Substitutions in an antibody Fv against selenoprotein W

The target was selenoprotein W: MQLCILIIINIVAYLRLKTELEDQFDDLKFEVEATRSVTGYFEVSVNGKLVHSKKGGDGYVDSPSKLEKIVKAVEAAQ

The starting Fv, numbered sequentially along its heavy (H:) and light (L:) chains, was: VH: EVQLQQSGAELVKPGASVKLSCTASGFTYTNFQIHWVKQRPEKGLEWIGRIILSRGHTKYDPKFQDKATITADTSSNTAYLQLSSLTSEDTAVYYCAGAYTLELDYWGQGTTLTVSS VL: DIQMTQSPASLSASVGETVTITCRASGNIDGILAWYQQKQGKSPQLLVYNANTLADGVPSRFSGSGSGTQYSLKINSLQPEDFGSYYCQHTYIYPRTFGGGTKLEIK

Predicted complex (target, then binder):
């Protein structure tokens, strides 16, 4: 079982990413926390390892290359 | 730039099988998928299934599960659609389409299959 | 399975008019809906994804909207190159079903 921990404030961006990852993998578990920050977090961790960070400059997962980085992290965790 | 090249038109008899091909080039990511879409006149587009090219994982519409088999050869970046026990209902244009994410961004030119006695 | 009901099946319109095509999903698809255009004799092309986001290179006279189970594609000020067939598709769960299509003809 793969664990993905997401910190989001944009429900639309979260639902898109969730759908994209479920398209690639079975048996993912999503843990979601909303932040109260007006700066907007979108932080993606796979089994506790941060792999995508909007705070760190990655923005939303809105391109194939950003999605691929997360997909590879999930593959490595299997 | 992603490009999808499909095999040529096929004329086959009822009861036979056929294997259509789709060769992908210009993609860079391992999550790349090839989807197969059927189009009969007056019936629009029907999603058949897809394969994740690097992993060989498939999903099918249940309607096509006993008709279609999707495979891939990673050494040639080619996906295949095999159609079995052909009938006149299988006469259609078959498209392959490429996706990095959820939508079909890249399309092949289509392959016309005619099933005729 | 989620079924897509697209309407109208055909539509005649003049250059310069505004038209709207609709799709209804049999269950919630959370805005994960695409629109495709297919010109006569050509392969389909992606127009819209996520219900309302234009694909690269698509003119701003196209717009998508909707949420839940109800979605629309609007084409303002029709141009000659806009005539052809339009399909919605949900990409939310498997199978990824298409709507029945709308043939847009010049009148």
């Amino acid at each position: 079982m793969q664990l993905c921990i997401l910190i989001i404030i944009n429900i639309v961006a979260y639902l898109r990413l969730k759908t994209e990852l479920e398209d690639q993998f079975d048996d993912l578990k999503f843990e979601v926390e909303a932040t109260r920050s007006v700066t907007g977090y979108f932080e993606v961790s796979v089994n506790g390892k941060l792999v995508h960070s909007k705070k760190g400059g990655d923005g939303y997962v809105d391109s194939p290359s950003k999605l691929e980085k997360i997909v590879k992290a999930v593959e490595a965790a299997q | 730039e992603v490009q999808l090249q499909q095999s040529g038109a096929e004329l086959v008899k009822p009861g036979a099988s056929v294997k259509l091909s789709c060769t992908a080039s210009g993609f860079t990511y391992t999550n790349f998928q090839i989807h197969w879409v059927k189009q009969r006149p007056e019936k629009g587009l029907e999603w058949i299934g897809r394969i994740i090219l690097s992993r060989g994982h498939t999903k099918y519409d249940p309607k096509f599960q006993d008709k279609a088999t999707i495979t891939a050869d990673t050494s040639s970046n080619t996906a295949y659609l095999q159609l079995s026990s052909l009938t006149s209902e299988d006469t259609a244009v078959y498209y392959c389409a490429g996706a990095y994410t959820l939508e079909l961004d890249y399309w092949g030119q289509g392959t016309t299959l005619t099933v005729s006695s | 399975d989620i079924q897509m009901t697209q309407s109208p099946a055909s539509l005649s319109a003049s250059v310069g008019e505004t038209v709207t095509i609709t799709c209804r999903a049999s269950g919630n698809i959370d805005g994960i809906l695409a629109w495709y255009q297919q010109k006569q004799g050509k392969s389909p092309q992606l127009l819209v994804y996520n219900a309302n986001t234009l694909a690269d290179g698509v003119p701003s006279r196209f717009s998508g909207s909707g949420s839940g189970t109800q979605y629309s594609l609007k084409i303002n000020s029709l141009q000659p190159e806009d005539f052809g067939s339009y399909y919605c598709q949900h990409t939310y769960i498997y199978p990824r079903t298409f709507g029945g299509g709308t043939k847009l003809e010049i009148k």

All structures, and all judgments of whether binding rose, fell or held, were computed rather than measured.

The first design combined H:Tyr100Asp with L:Asn50Tyr and was predicted to destabilize binding, so the starting Fv remained the baseline. H:Asp100 still touched the target's Pro64, while L:Tyr50 exchanged a hydrogen bond to target Arg16 for one to Glu20. H:Thr101 also lost its bond to Arg16, suggesting that poorer anchoring of this arginine contributed.

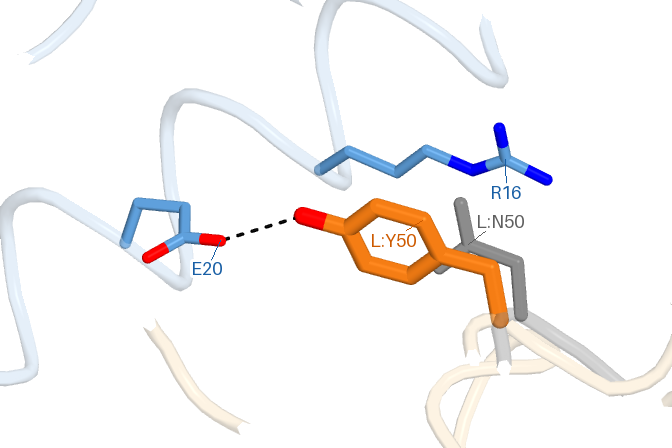
L:Asn50Tyr beside Arg16 and Glu20, with the old side chain gray, the new one orange and target residues blue. Only one of the repeated predictions is pictured each time, with dashes for its possible hydrogen bonds; the text goes by what most predictions agree on, which may be fewer bonds.

With H:Thr101Ser, H:Leu102Tyr and L:Asp30Ser, predicted engagement of the target waned sharply. The original heavy-chain pair had covered a helical patch around the target's Arg16 and Glu20, and L:Asp30 had touched Leu15. The variant could not be placed reliably, leaving the cause uncertain.

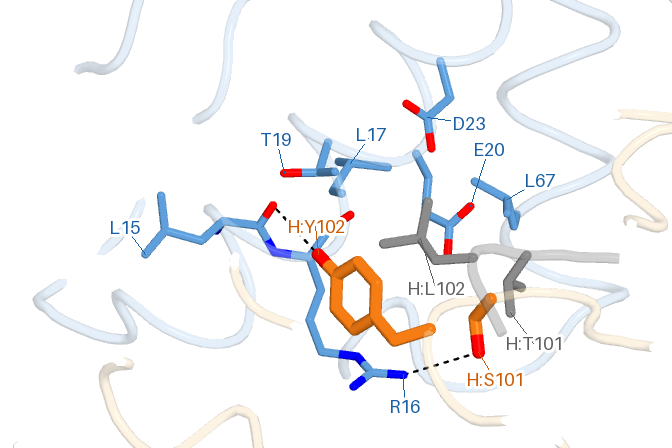
H:Leu102Tyr and H:Thr101Ser near target Arg16, Thr19, Glu20 and Asp23.

By the model's reckoning, H:Tyr29Phe with H:Glu103Met bound more weakly than the baseline. H:Phe29 preserved the ring's contacts with target Pro64, Ser65 and Glu68. Uncharged methionine, however, could not replace the salt bridge from H:Glu103 to Arg16, which was the likelier cost.

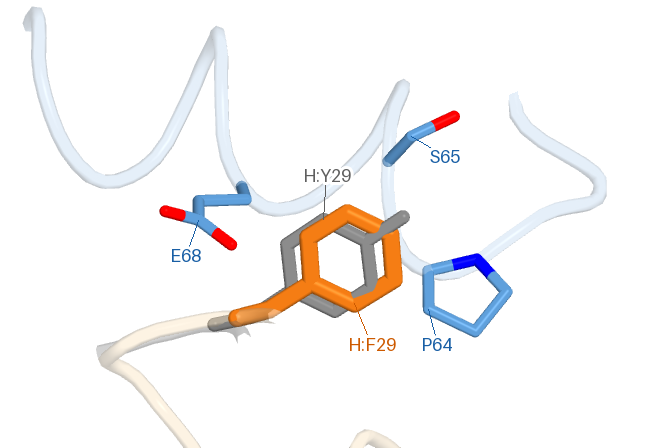
H:Tyr29Phe beside target Pro64, Ser65 and Glu68.

After H:Arg50Glu and L:Ile32Ser, the modelled interface was much less stable. H:Arg50 had hydrogen-bonded to the backbone of target Asp23, and L:Ile32 had rested against Thr19. No dependable pose emerged, but glutamate lacks arginine's hydrogen-bond donors and may have repelled the aspartate.

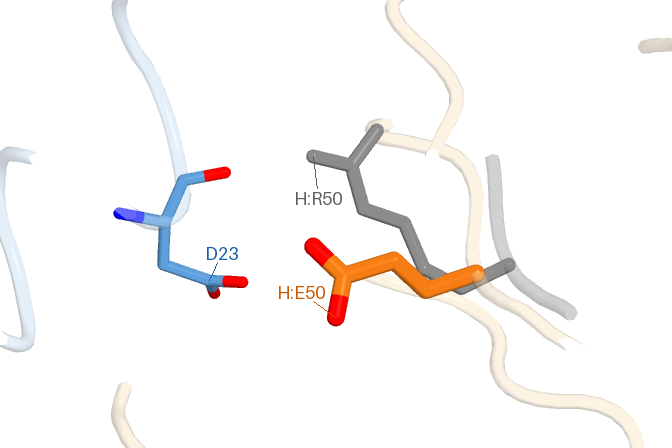
H:Arg50Glu beside target Asp23.

The pairing of H:Tyr100Trp and L:Asn50Gln was predicted to be strongly destabilizing. It enlarged side chains that had met target Pro64 and Arg16, respectively. Crowding was possible, although the variant's placement was too uncertain to show it.

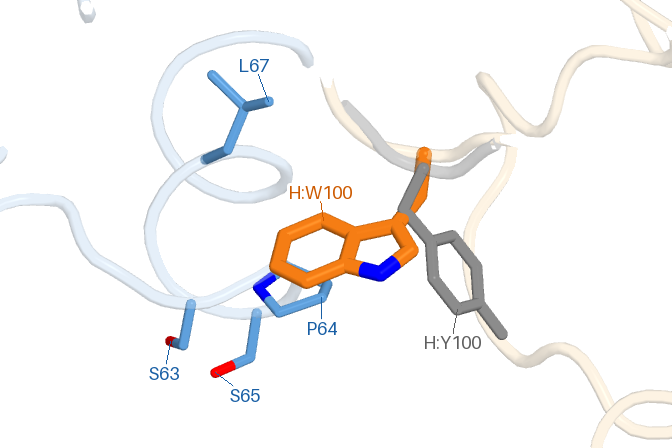
H:Tyr100Trp near target Pro64, laid onto the baseline's pose.

Computed engagement fell steeply with L:Ile32Tyr and L:Tyr92Ala. The isoleucine had contacted target Thr19, which L:Tyr92 only grazed. With no trustworthy pose, these modest contacts did not explain so large a decline.

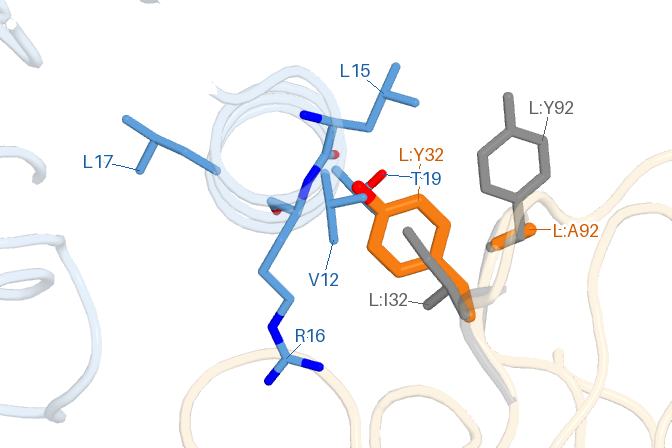
L:Ile32Tyr and L:Tyr92Ala near target Leu15, Arg16 and Thr19, laid onto the baseline's pose.

The model rated H:Tyr29Trp with H:Leu102Ile a far weaker binder than the baseline. H:Leu102 had lain against target Arg16, Thr19, Glu20 and Asp23, and H:Tyr29 against the helix bearing Pro64. Both replacements offered nonpolar surface, so altered shape may have mattered, though the binding mode was unresolved.

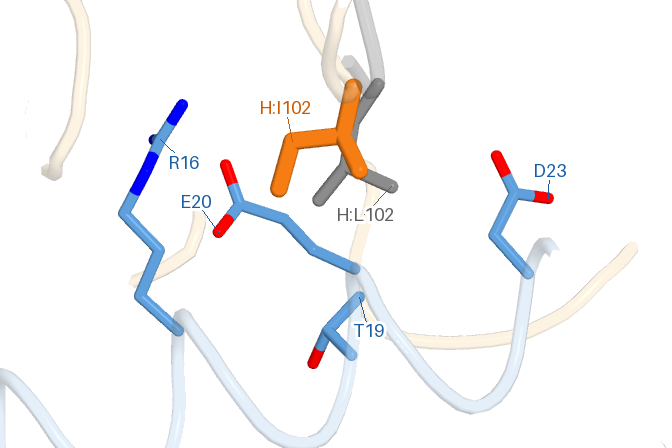
H:Leu102Ile beside target Arg16, Thr19, Glu20 and Asp23.

The interface after L:Ile32Thr and L:Asn50Pro was predicted to be far less stable. Threonine offered less nonpolar surface near target Thr19, and proline lacked the amide that had bonded to Arg16. Either could have contributed, but no reliable pose was found.

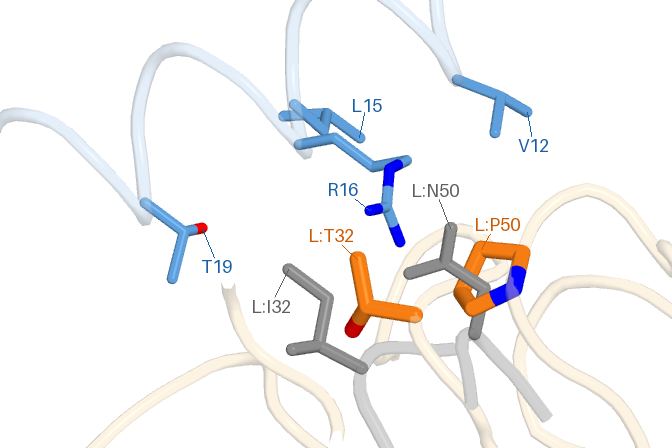
L:Ile32Thr and L:Asn50Pro near target Arg16 and Thr19.

For H:Tyr100Trp with H:Glu103Thr, the computed verdict was severe destabilization, again without a credible pose. The design removed a negative charge paired with target Arg16 and put a larger ring by Pro64. Both designs containing H:Trp100 had fared badly, although neither isolated it.

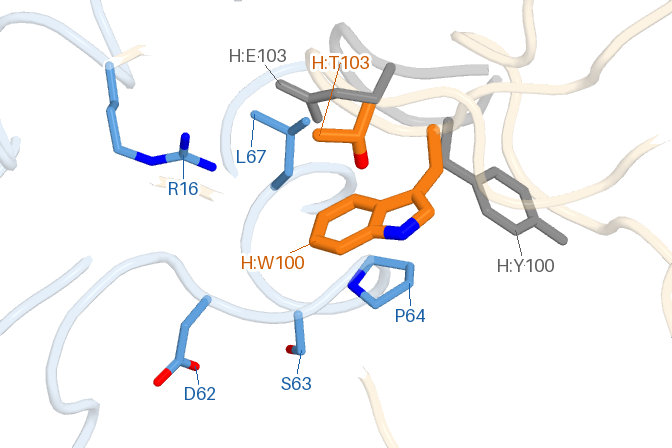
H:Tyr100Trp and H:Glu103Thr near target Arg16 and Pro64.

With H:Arg55Glu and L:Arg96Phe, modelled engagement dropped markedly. H:Arg55 had formed a salt bridge to target Glu75 and contacted Gln24 and Phe25, while L:Arg96 had paired with Asp23. The new geometry was uncertain, but losing positive charges that faced acidic residues probably hurt.

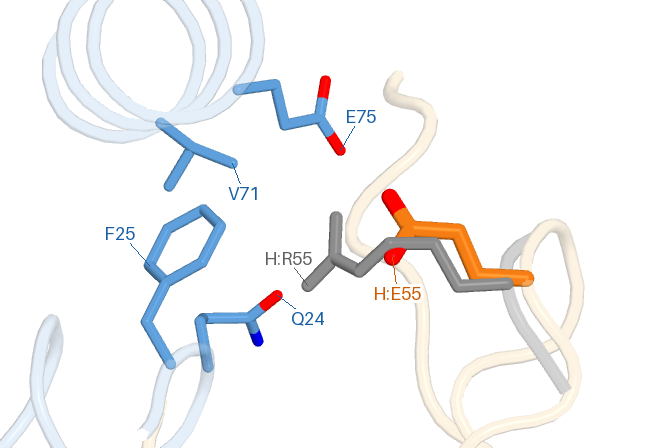
H:Arg55Glu near target Gln24, Phe25 and Glu75, laid onto the baseline's pose.

The design carrying H:Leu102Gln, L:Tyr94Met and L:Arg96Trp was a weaker binder in the model. All three original residues had met target Asp23, through packing, a hydrogen bond and a salt bridge, respectively. Methionine and tryptophan seemed poorer partners for that carboxylate, though no firm pose confirmed this.

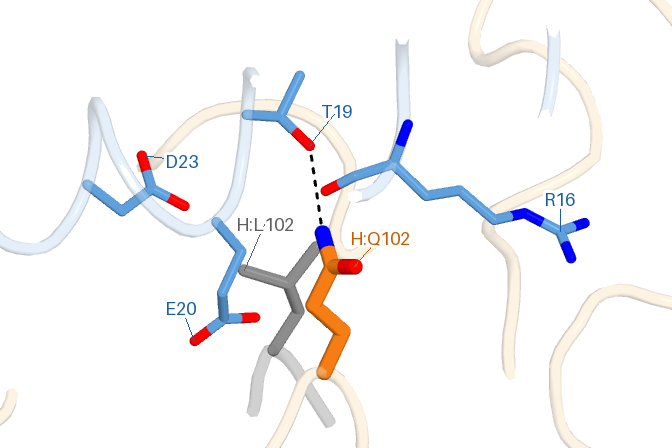
H:Leu102Gln beside target Arg16, Thr19, Glu20 and Asp23.

Following H:Gln33Trp, H:Thr101Tyr and L:Asn50Tyr, the computed interface was much less stable, and the starting Fv remained the baseline. Large rings replaced compact polar groups that had hydrogen-bonded to target Asp23 and Arg16. They may have fitted poorly, but the complex could not be modelled with confidence.

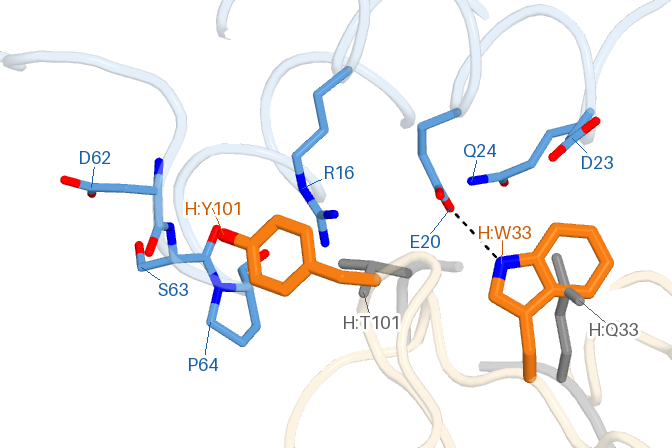
H:Thr101Tyr and H:Gln33Trp near target Arg16, Glu20, Asp23 and Gln24.

The combination of H:Asn31His and L:Asp30Trp was predicted to stabilize binding and became the baseline. H:His31 retained a backbone hydrogen bond to target Gln24 and extended its packing beyond Val71 to Gln24, Pro64, Leu67 and Glu68. L:Trp30 met Leu15 with a ring, plausibly a better partner for leucine than a carboxylate. L:Ile32 shifted from target Thr19 to Arg16. Either substitution could have driven the gain.

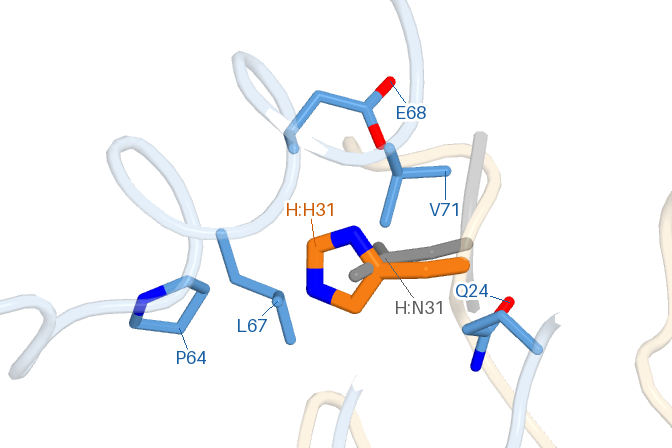
H:Asn31His among target Gln24, Pro64, Leu67, Glu68 and Val71.

Predicted engagement intensified when H:Ser54Arg and H:His57Lys were added, and both were carried forward. Histidine had only brushed target Gln24, whereas H:Lys57 hydrogen-bonded to the backbone of Glu22, Asp23 and Phe25 and formed a salt bridge with Asp26. Its flexible, charged side chain appeared well suited to this acidic end of a helix. H:Arg54, like the serine before it, made no consistent contact, while H:Arg50 gained a salt bridge to Asp23.

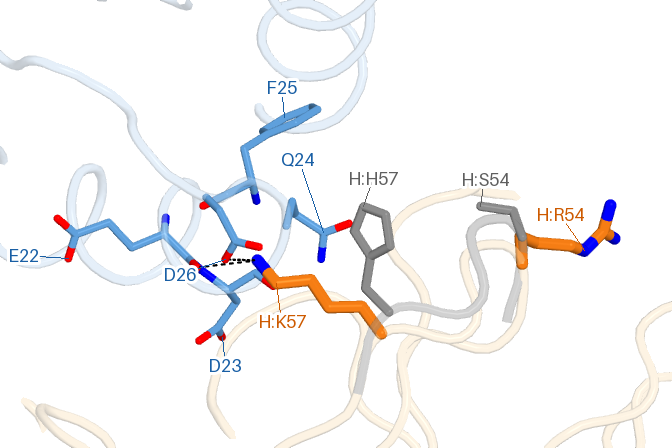
H:His57Lys and H:Ser54Arg near the target stretch from Glu22 to Asp26.

By the model's estimate, adding H:Tyr100Asn, L:Gly31Pro and L:Ile32Phe gave a stronger binder, which became the baseline. L:Pro31 reached target Val12, where glycine had made no lasting contact. L:Phe32 covered Val12 and Leu15 as well as Arg16, and the smaller H:Asn100 still touched Pro64. Broader hydrophobic burial was a plausible reason. The earlier design with tyrosine at L:32 had differed by a hydroxyl there and by other substitutions, so ring size alone could not explain its decline.

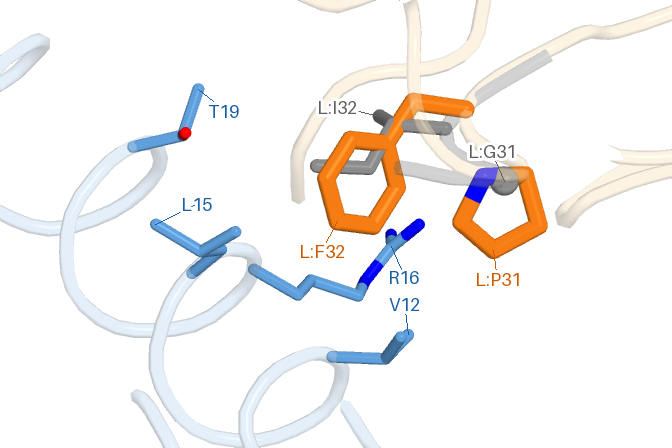
L:Ile32Phe and L:Gly31Pro near target Val12, Leu15, Arg16 and Thr19.

After H:Gln33Tyr and L:Trp30Ile, the modelled interface was far less stable, and neither was kept. H:Tyr33 hydrogen-bonded to target Gln24 instead of Asp23. L:Ile30 retained Leu15 but missed Ile11, which tryptophan had reached in the baseline. H:Lys57 lost its bonds to the Glu22 and Asp23 backbone, and H:Arg54 lost a salt bridge it had acquired with Glu75, suggesting wider disruption.

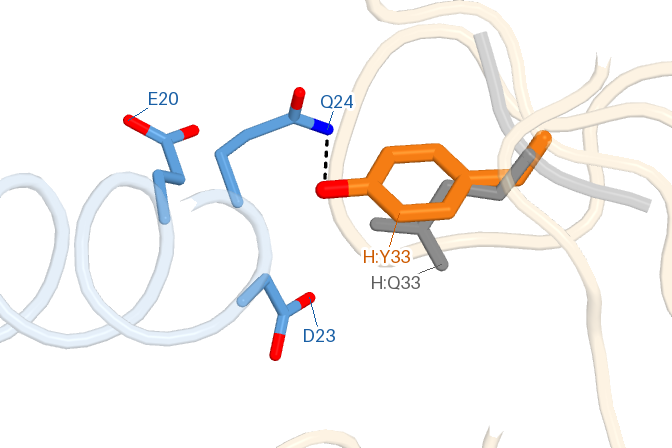
H:Gln33Tyr beside target Glu20, Asp23 and Gln24.

The best design carried H:Asn31His, H:Ser54Arg, H:His57Lys, H:Tyr100Asn, L:Asp30Trp, L:Gly31Pro and L:Ile32Phe. It had a confidently modelled interface and was predicted to bind far better than the starting Fv.

Its sequence was: VH: EVQLQQSGAELVKPGASVKLSCTASGFTYTHFQIHWVKQRPEKGLEWIGRIILRRGKTKYDPKFQDKATITADTSSNTAYLQLSSLTSEDTAVYYCAGANTLELDYWGQGTTLTVSS VL: DIQMTQSPASLSASVGETVTITCRASGNIWPFLAWYQQKQGKSPQLLVYNANTLADGVPSRFSGSGSGTQYSLKINSLQPEDFGSYYCQHTYIYPRTFGGGTKLEIK

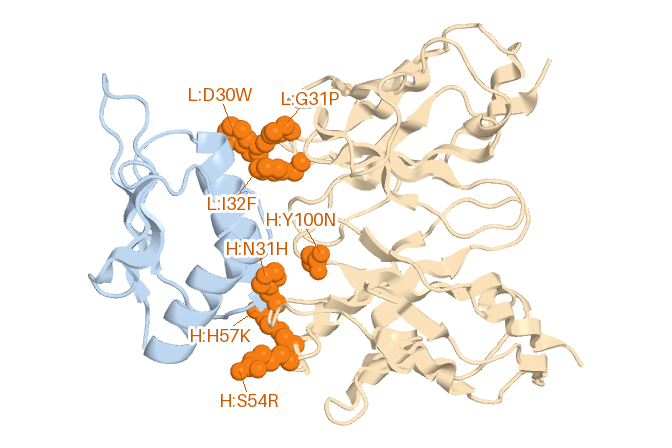
The whole complex, with the target pale blue, the binder pale orange and side chains that differ from the start as orange spheres.

The predictions favored positive charge at H:50, H:54, H:55, H:57 and L:96, facing the target's Asp23, Asp26 and Glu75, with H:Gln33 and L:Tyr94 also hydrogen-bonding to Asp23. Target Arg16 was best served by acidic H:Glu103 and the compact polar H:Thr101 and L:Asn50, with H:Leu102 packed alongside. The hydrophobic patch of Ile11, Val12 and Leu15 suited tryptophan, proline and phenylalanine at L:30, L:31 and L:32. The helix running through Pro64 and Val71 suited H:Tyr29, H:Thr30 and H:His31, with asparagine sufficing at H:100.

The predictions disfavored removing or reversing the paired charges, placing large rings at H:33, H:101 or L:50, tryptophan at H:100, small polar residues at L:32, and replacing H:Leu102. Because substitutions were always tested together, each single-position preference remained an inference.